Redesigning a nanobody against a phage tail assembly chaperone

The starting design is a 120-residue nanobody that sets its CDR loops against the target's helices and part of its framework along a target strand. The target is a Rhodobacterales phage tail assembly chaperone protein (E, or 41 or 14), possibly just one domain of it.

Target sequence: MDLPIEVKLTRPVVVNEQTYDKLAFDEPDLDAQIAYAELEASFPKPKMVKQSDGSELAVHSPITAAKVNRFWLARLSGVSEAVVGKIKDSDLEAVNAAAEAILGFKEGKGEGAGSGNEPPAK

Starting nanobody: EVQLLESGGGEVQPGGSLRLSCAASGFRLRFSENSWYRQAPGKQREWVSVIMISGSAYYAESVKGRFTISRDNAKNTLYLQMSSLRAEDTAVYYCAKPNIITATEKPDYWGQGTLVTVKP

The predicted pose of the binder on its target:
């Protein structure tokens, strides 16, 4: 994976008279881990929610989920949360995909017994 | 690629103990919330426990005081220490992780599961 991952915004963001038409996402540093722990300390306990199929899941509130999303996008791109908070919905999928690739949240099949192999280095 | 591989299941008498392991690869446990879920025969999957990035742990009421979630970040392995086991704990146990970027309601990745049977 080549870093940083650049994402062009189809809807540029303007904050403090500065225009952001792309974001570059890079790996987190140690300070990001510390800052996340501080943010997490503010979360209410996850709530138990019974789903329509009867399953019980522990879930974060929508506000907590949004704060986590904004936190990581800002930390990985190096821009402020004020900038991230103005990203339009039409650009969220692309920026979230870049962040997920960096933190290792890429789509997976959830396979159990892996083949034990990995792709060769590019 | 993200992989979660559970182990440590088996048969145990009521009141017994087991320790489940979940070997994680393709991501670092220290940057993720990680959970245990279980599914009893004929029932829907239910949440058992979660360990937060900070190390804070939460438990379903049915297991509180009997189960302990933990992790070893150096081995990238999640654990569930189960004690005082009861027949109602019989289930396939899954480890799981959510999408931490969007903090979605459902885990995005699941292990294959390990069977725990508490014999009467």
């Amino acid at each position: 994976m080549d870093l940083p991952i650049e994402v062009k915004l189809t809807r540029p963001v303007v904050v403090n008279e500065q225009t952001y038409d792309k974001l570059a996402f890079d790996e987190p540093d140690l300070d990001a881990q510390i800052a996340y722990a501080e943010l997490e300390a503010s979360f209410p306990k996850p709530k138990m929610v019974k789903q329509s199929d009867g399953s019980e899941l522990a879930v974060h509130s929508p506000i907590t989920a949004a704060k986590v999303n904004r936190f990581w996008l800002a930390r990985l791109s190096g821009v402020s949360e004020a900038v991230v908070g103005k990203i339009k919905d039409s650009d969220l999928e692309a920026v979230n995909a870049a962040a997920e690739a960096i933190l290792g949240f890429k789509e997976g099949k959830g396979e159990g017994a892996g083949s034990g192999n990995e792709p060769p280095a590019k | 690629e993200v992989q979660l591989l559970e182990s440590g299941g088996g048969e145990v008498q009521p009141g017994g103990s087991l320790r489940l392991s979940c070997a994680a690869s393709g991501f670092r446990l220290r940057f993720s919330e990680n959970s245990w879920y279980r599914q009893a025969p004929g029932k829907q999957r239910e949440w058992v426990s979660v360990i937060m990035i900070s190390g804070s742990a939460y438990y379903a009421e049915s297991v509180k005081g009997r189960f302990t979630i933990s992790r070893d970040n150096a081995k990238n392995t999640l654990y569930l220490q189960m004690s005082s086991l009861r027949a109602e704990d019989t289930a396939v146990y899954y480890c799981a992780k959510p999408n931490i970027i969007t903090a979605t309601e459902k885990p995005d990745y699941w292990g294959q599961g390990t069977l725990v049977t508490v014999k009467p």

All structures and binding effects here are computed predictions, not laboratory measurements. Numbering runs sequentially along each chain, without an antibody scheme.

In CDR3, binder I101 lies among target W72, N96, A99, E100 and L103. CDR2 meets target Y36 and E40, CDR1 hydrogen-bonds to target Q33 and H60, and framework R45 and W47 pair with the backbone of target E56. Each variant is built from and compared with the reference, the best design so far.

Problem: Binder G26 grazes target G104, binder K106 rests on target L57, and binder Y109 has no lasting contact. What follows from G to F at position 26, K to V at 106 and Y to L at 109?

Solution: Predicted affinity holds level, and the reference stays. The nanobody repositions, its F26 meeting target K106 and G108 while its V106 keeps target L57, so added contact need not bring a gain.

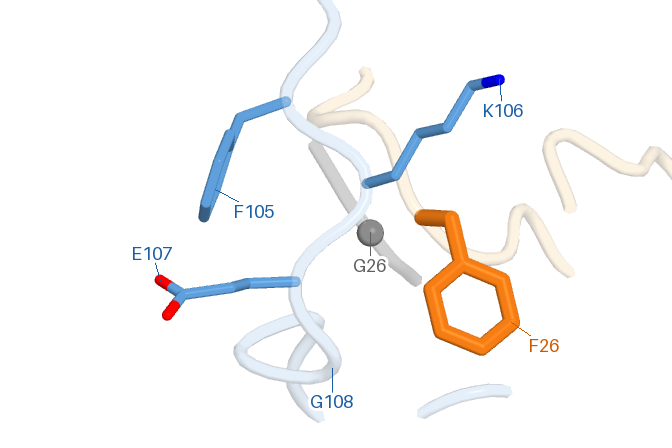
G to F at position 26, with the old residue gray, the new one orange and target residues, including K106 and G108, blue. Dashes in these pictures mark polar contacts in a single prediction; the text counts only contacts that most of the models share.

Problem: Binder E33 hydrogen-bonds to target H60 and lies near target E40, to which binder S54 bonds. How do E to N at position 33 and S to H at 54 fare?

Solution: The variant is far less likely to bind, by the model, and is dropped. No reliable placement emerges. Disrupting those hydrogen bonds may be responsible, but neither substitution is isolated.

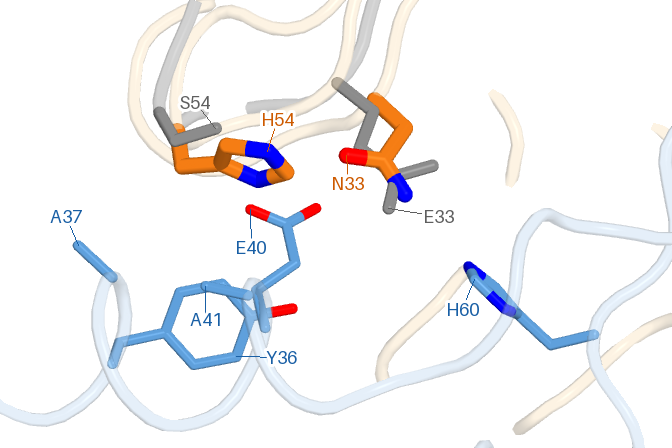
S to H at position 54 and E to N at 33, with target E40 and H60.

Problem: Binder I53, in CDR2, leans on target Y36 and bonds through its backbone to target E40. What does I to V at position 53 do?

Solution: Predicted affinity rises, making this the reference. Valine keeps both contacts, binder E105 gains a backbone bond to target H60, and binder E33 no longer crowds the like charge of target E40. The smaller side chain may let the loops settle more comfortably.

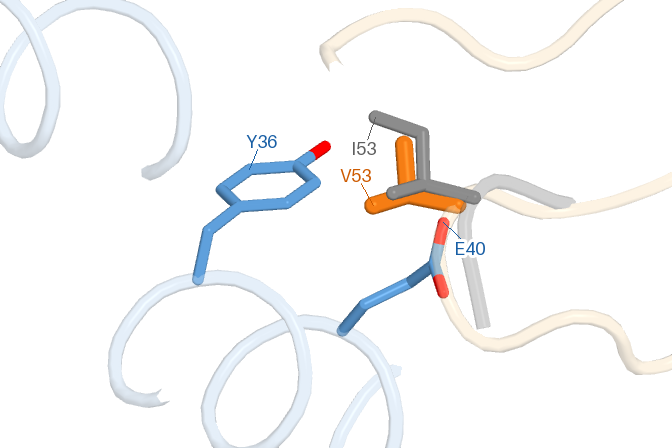
I to V at position 53, with target Y36 and E40.

Problem: Binder M52 touches target E40, binder I100 touches target V68, and binder I101 occupies the pocket beside target W72. What about M to L at position 52, I to P at 100 and I to V at 101?

Solution: The ranking hardly moves, and none is kept. Leucine retains target E40, proline makes only glancing contact, and valine trades target W72 for L103. The pocket appears to accept a smaller hydrophobic residue.

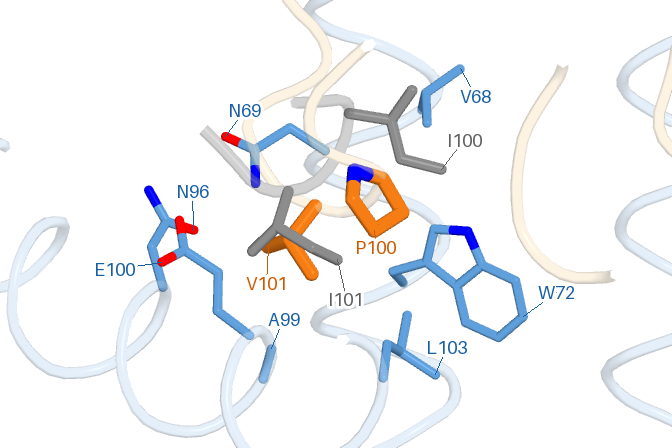
I to V at position 101 and I to P at 100, with target V68, W72 and L103.

Problem: Binder F31 lies against target P28, Q33, W72 and L103, and binder A103 against target A65 and N69. What comes of F to Y at position 31 with A to L at 103?

Solution: The pair is computed to be favorable and carries forward. As the nanobody shifts, tyrosine adds a hydrogen bond to target Q33, and leucine spans target H60, T64, A65 and V68. Either the new bond or the fuller hydrophobic packing could account for the gain.

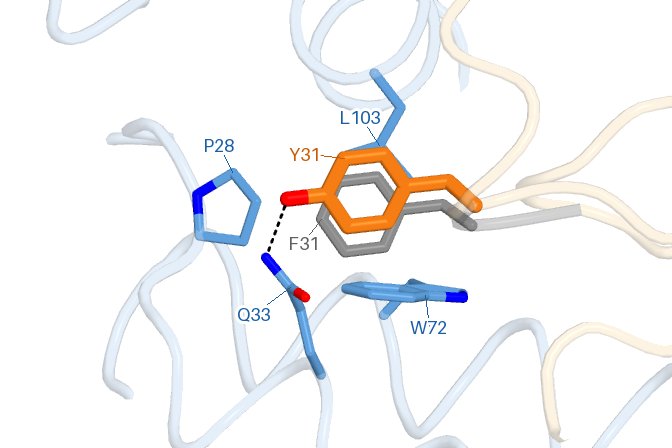
F to Y at position 31, with target P28, Q33, W72 and L103.

Problem: Binder Y31 and I101 both touch target W72 and L103. What happens with Y to T at position 31 and I to N at 101?

Solution: Predicted affinity falls sharply, so the reference stands. The nanobody moves and threonine finds no lasting partner. Asparagine hydrogen-bonds to target N69 and N96 but leaves W72, A99 and L103, suggesting that polar bonds cannot make up for the lost hydrophobic cover.

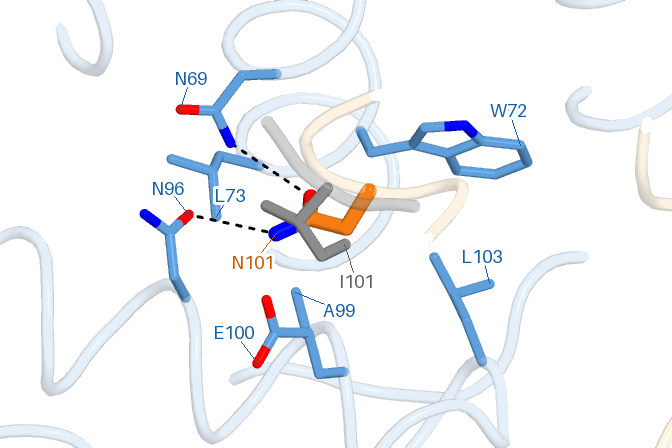
I to N at position 101, with target N69, W72 and N96.

Problem: Binder I101 contacts target W72, N96, A99, E100 and L103. What does I to V at position 101 do alone?

Solution: The predicted effect is neutral, and isoleucine stays. Valine keeps target A99, E100 and the backbone bond to target N69, which apparently suffices.

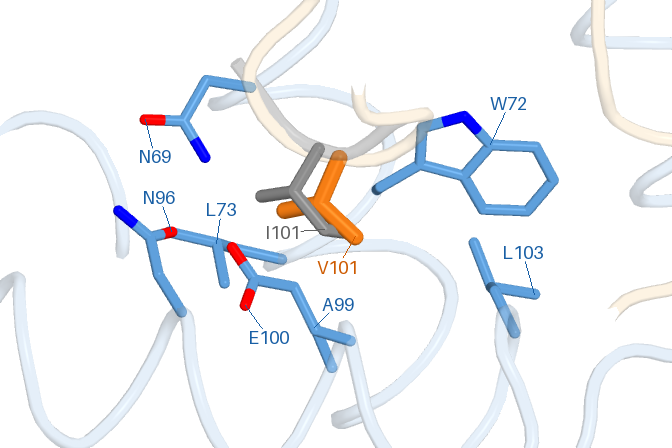
I to V at position 101, with target N69, A99 and E100.

Problem: Binder M52 rests on target E40, and binder E105 on target V59. How do M to N at position 52 and E to W at 105 compare?

Solution: This variant ranks worse and is set aside. Both contacts survive, and residue 105 of the binder adds a backbone bond to target H60, so the contacts do not explain the decline.

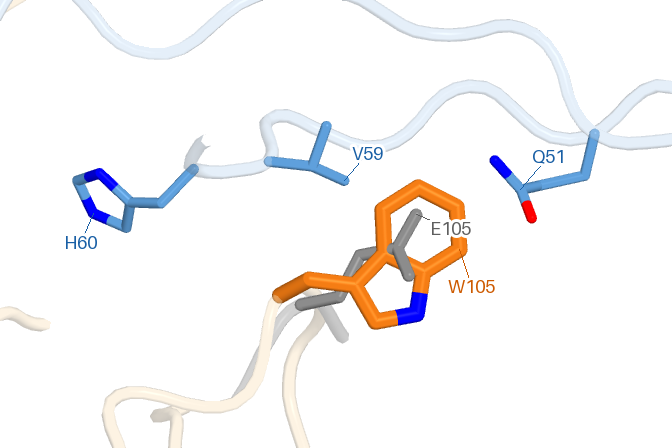
E to W at position 105, with target V59 and H60.

Problem: Binder S54 bonds to target E40, binder P98 has no lasting contact, and binder E105 touches target V59. What results from S to T at position 54, P to H at 98 and E to P at 105?

Solution: By the model, this variant is more likely to bind, and it becomes the reference. Threonine keeps the bonds and adds packing against target A37 and E40, histidine brushes target A58, and proline holds target V59. The nanobody shifts, giving up some contact with target L57. Threonine's methyl group or a stiffer CDR3 may help, but the credit cannot be assigned.

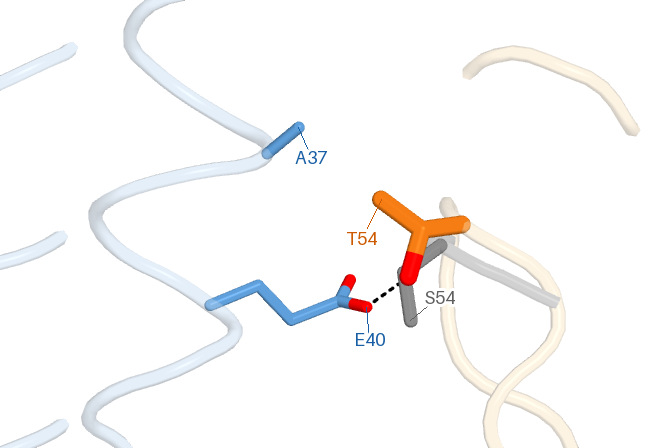
S to T at position 54, with target A37 and E40.

Problem: Binder N34 has no regular target partner, while binder I101 remains beside target W72. What about N to M at position 34 with I to V at 101?

Solution: Predicted affinity is essentially unchanged, and neither is adopted. Methionine also finds no partner. Valine loses target W72 and L103 but keeps N96, A99 and E100, again seemingly enough.

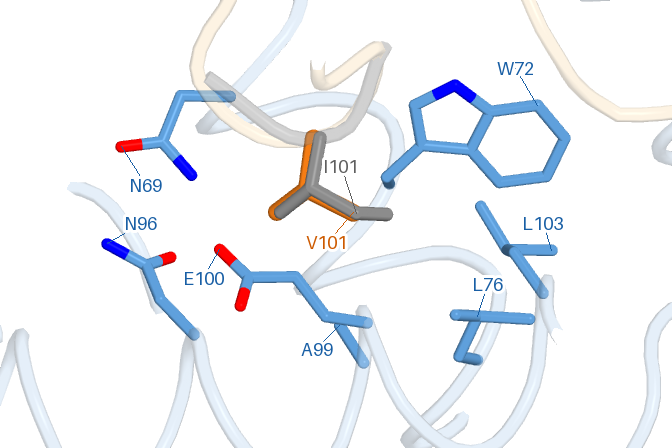
I to V at position 101, with target W72, N96 and A99.

Problem: Binder I101 sits next to the acidic target E100, and binder Y109 touches target G116. What follows from I to R at position 101 and Y to F at 109?

Solution: The predicted effect is strongly negative, and both are discarded. Arginine forms a salt bridge with target E100 and phenylalanine meets target F105, but the nanobody moves and its Y31 loses target W72, L103 and the bond to Q33. Accommodating a long, charged side chain probably disturbs the neighboring packing.

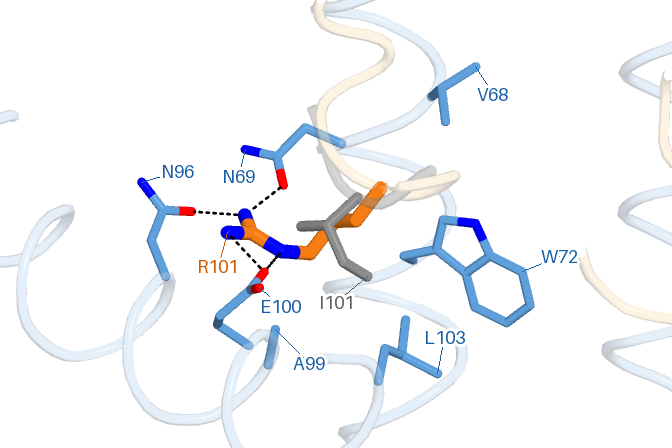
I to R at position 101, with target N69, W72 and E100.

Problem: Binder S56 skims target E40, and binder I100 touches target W72 and L103. How do S to G at position 56 and I to P at 100 fare?

Solution: The variant ranks better and takes over as the reference. Glycine has no lasting contact, proline keeps target L103, and binder W47 replaces binder Y37 against target L57. Loop shape may be the cause, although proline 100 belongs to an earlier neutral variant, so it cannot simply take the credit.

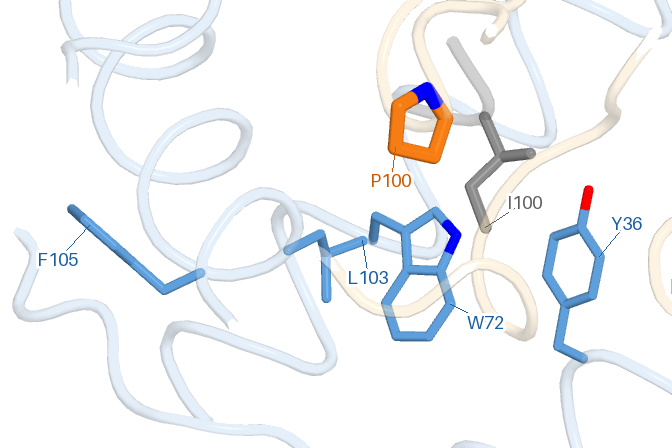
I to P at position 100, with target W72 and L103.

Problem: Binder Y31 touches target P28, W72 and L103, and binder V53 touches target Y36. What comes of Y to F at position 31 and V to I at 53?

Solution: Restoring these starting residues is computed to be unfavorable, so the reference holds. Phenylalanine exchanges target W72 for Q33, while isoleucine matches valine's contacts. This agrees with the earlier preference for valine, though position 31 may contribute.

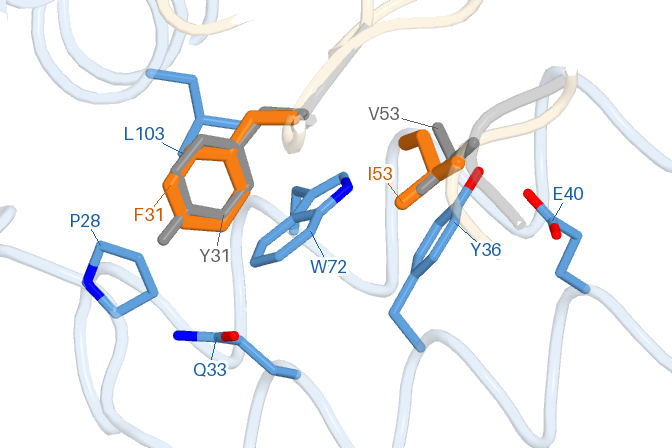
Y to F at position 31 and V to I at 53, with target Q33, Y36 and W72.

Problem: Binder Y31 covers target W72, binder V53 bonds through its backbone to target E40, and binder L103 meets target H60, A65 and V68. What about Y to K at position 31, V to Y at 53 and L to K at 103?

Solution: Predicted affinity falls steeply, and nothing carries forward. Binder K31 retains only target L103, and binder Y53 loses the backbone bond. Binder K103 keeps its neighbors and bonds to target Y36. Lost aromatic packing, crowding in CDR2 and charge on hydrophobic surface are all plausible costs.

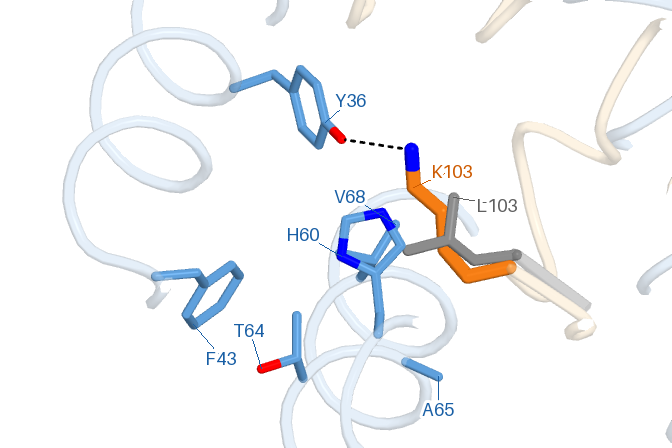
L to K at position 103, with target Y36, H60 and V68.

Problem: Binder R30 brushes target Q33, binder E33 bonds to target H60, and binder P105 touches target V59. What happens with R to Q at position 30, E to L at 33 and P to W at 105?

Solution: The combination ranks far worse and is dropped. Glutamine stays marginal, tryptophan spreads along target L57 to H60, and leucine loses target H60. Both variants replacing binder E33 fare badly, hinting that its hydrogen bond outweighs repulsion from target E40, though neither isolates it.

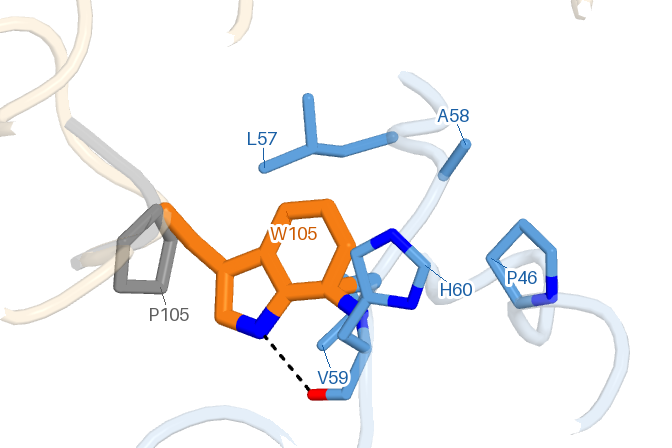
P to W at position 105, with target L57, A58, V59 and H60.

Problem: Binder T54 touches target A37 and bonds to target E40 through both backbone and side chain. What does T to Y at position 54 do?

Solution: The two rank about equally, and threonine remains. Tyrosine loses the side-chain bond but keeps the backbone one and lies against target Y36 and A37, which may compensate.

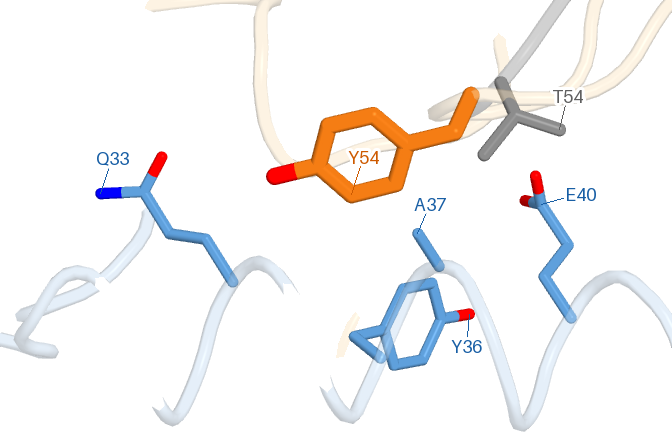
T to Y at position 54, with target Y36, A37 and E40.

Problem: Binder Y59 grazes target M48, and binder N99 hydrogen-bonds to target E100. What results from Y to N at position 59 and N to G at 99?

Solution: Binding becomes much less likely, by the model, and the reference is retained. Asparagine 59 has no lasting contact, and glycine cannot make the side-chain bond. That loss, or a floppier CDR3, is a likely cause, though tyrosine 59 could also support the nanobody's fold.

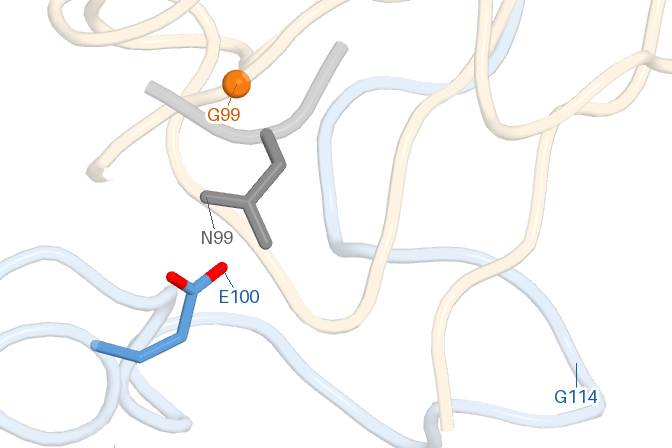
N to G at position 99, with target E100 and G114.

Problem: Binder N34 lacks a target partner, and binder M52 touches target E40 and F43. How do N to M at position 34 and M to L at 52 compare?

Solution: The predicted effect is negligible, and neither is kept. Methionine 34 stays clear of the target, while leucine keeps target E40 and swaps F43 for H60, apparently an even trade.

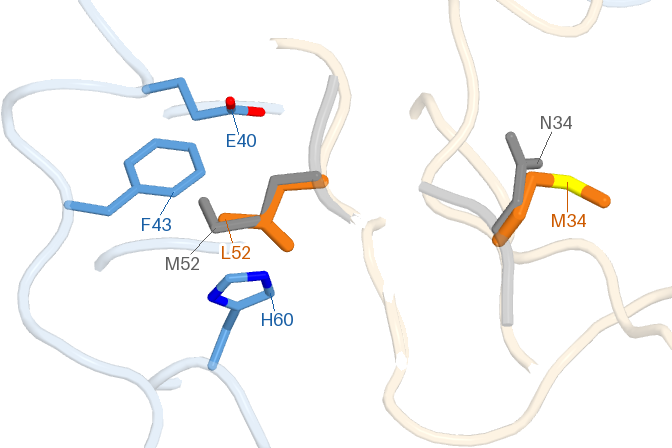
M to L at position 52 and N to M at 34, with target E40, F43 and H60.

The best design overall carries Y31, V53, T54, G56, H98, P100, L103 and P105. It ranks far better than the start, and its interface is predicted with confidence.

Final nanobody: EVQLLESGGGEVQPGGSLRLSCAASGFRLRYSENSWYRQAPGKQREWVSVIMVTGGAYYAESVKGRFTISRDNAKNTLYLQMSSLRAEDTAVYYCAKHNPITLTPKPDYWGQGTLVTVKP

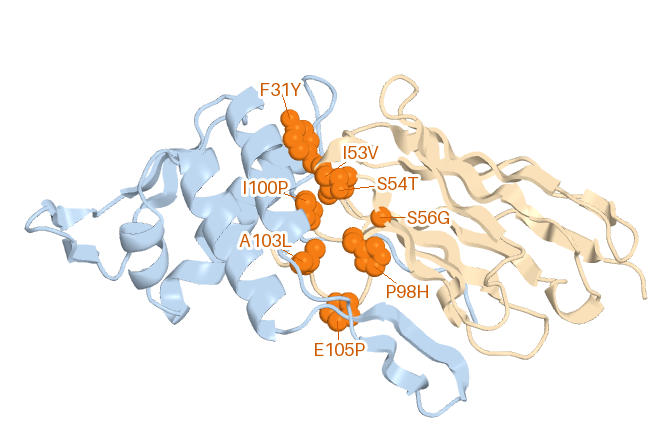
The final complex, with the target pale blue, the binder pale orange and side chains that differ from the start as orange spheres.

The predictions favor a binder that covers the hydrophobic surface around target W72 and L103, with an aromatic residue at position 31 and isoleucine or valine at 101. Leucine at binder 103 extends that cover to target A65 and V68. Along target Y36 and E40, CDR2 does best with a compact valine at 53, the only gain traced to a single substitution. Binder position 52 accepts methionine or leucine, and 54 accepts threonine or tyrosine.

Around this core, the favored designs keep binder E33 bonded to target H60, binder N99 bonded to target E100, and framework W47 against the target strand. Prolines at binder 100 and 105 fit well, though each arrives with other substitutions. With the same caution about combined changes, the predictions argue against polar or charged replacements for the ring at binder 31 or the hydrophobic residue at 101, against tryptophan at 105, and against removing binder E33 or N99, even when a variant gains a new hydrogen bond or salt bridge.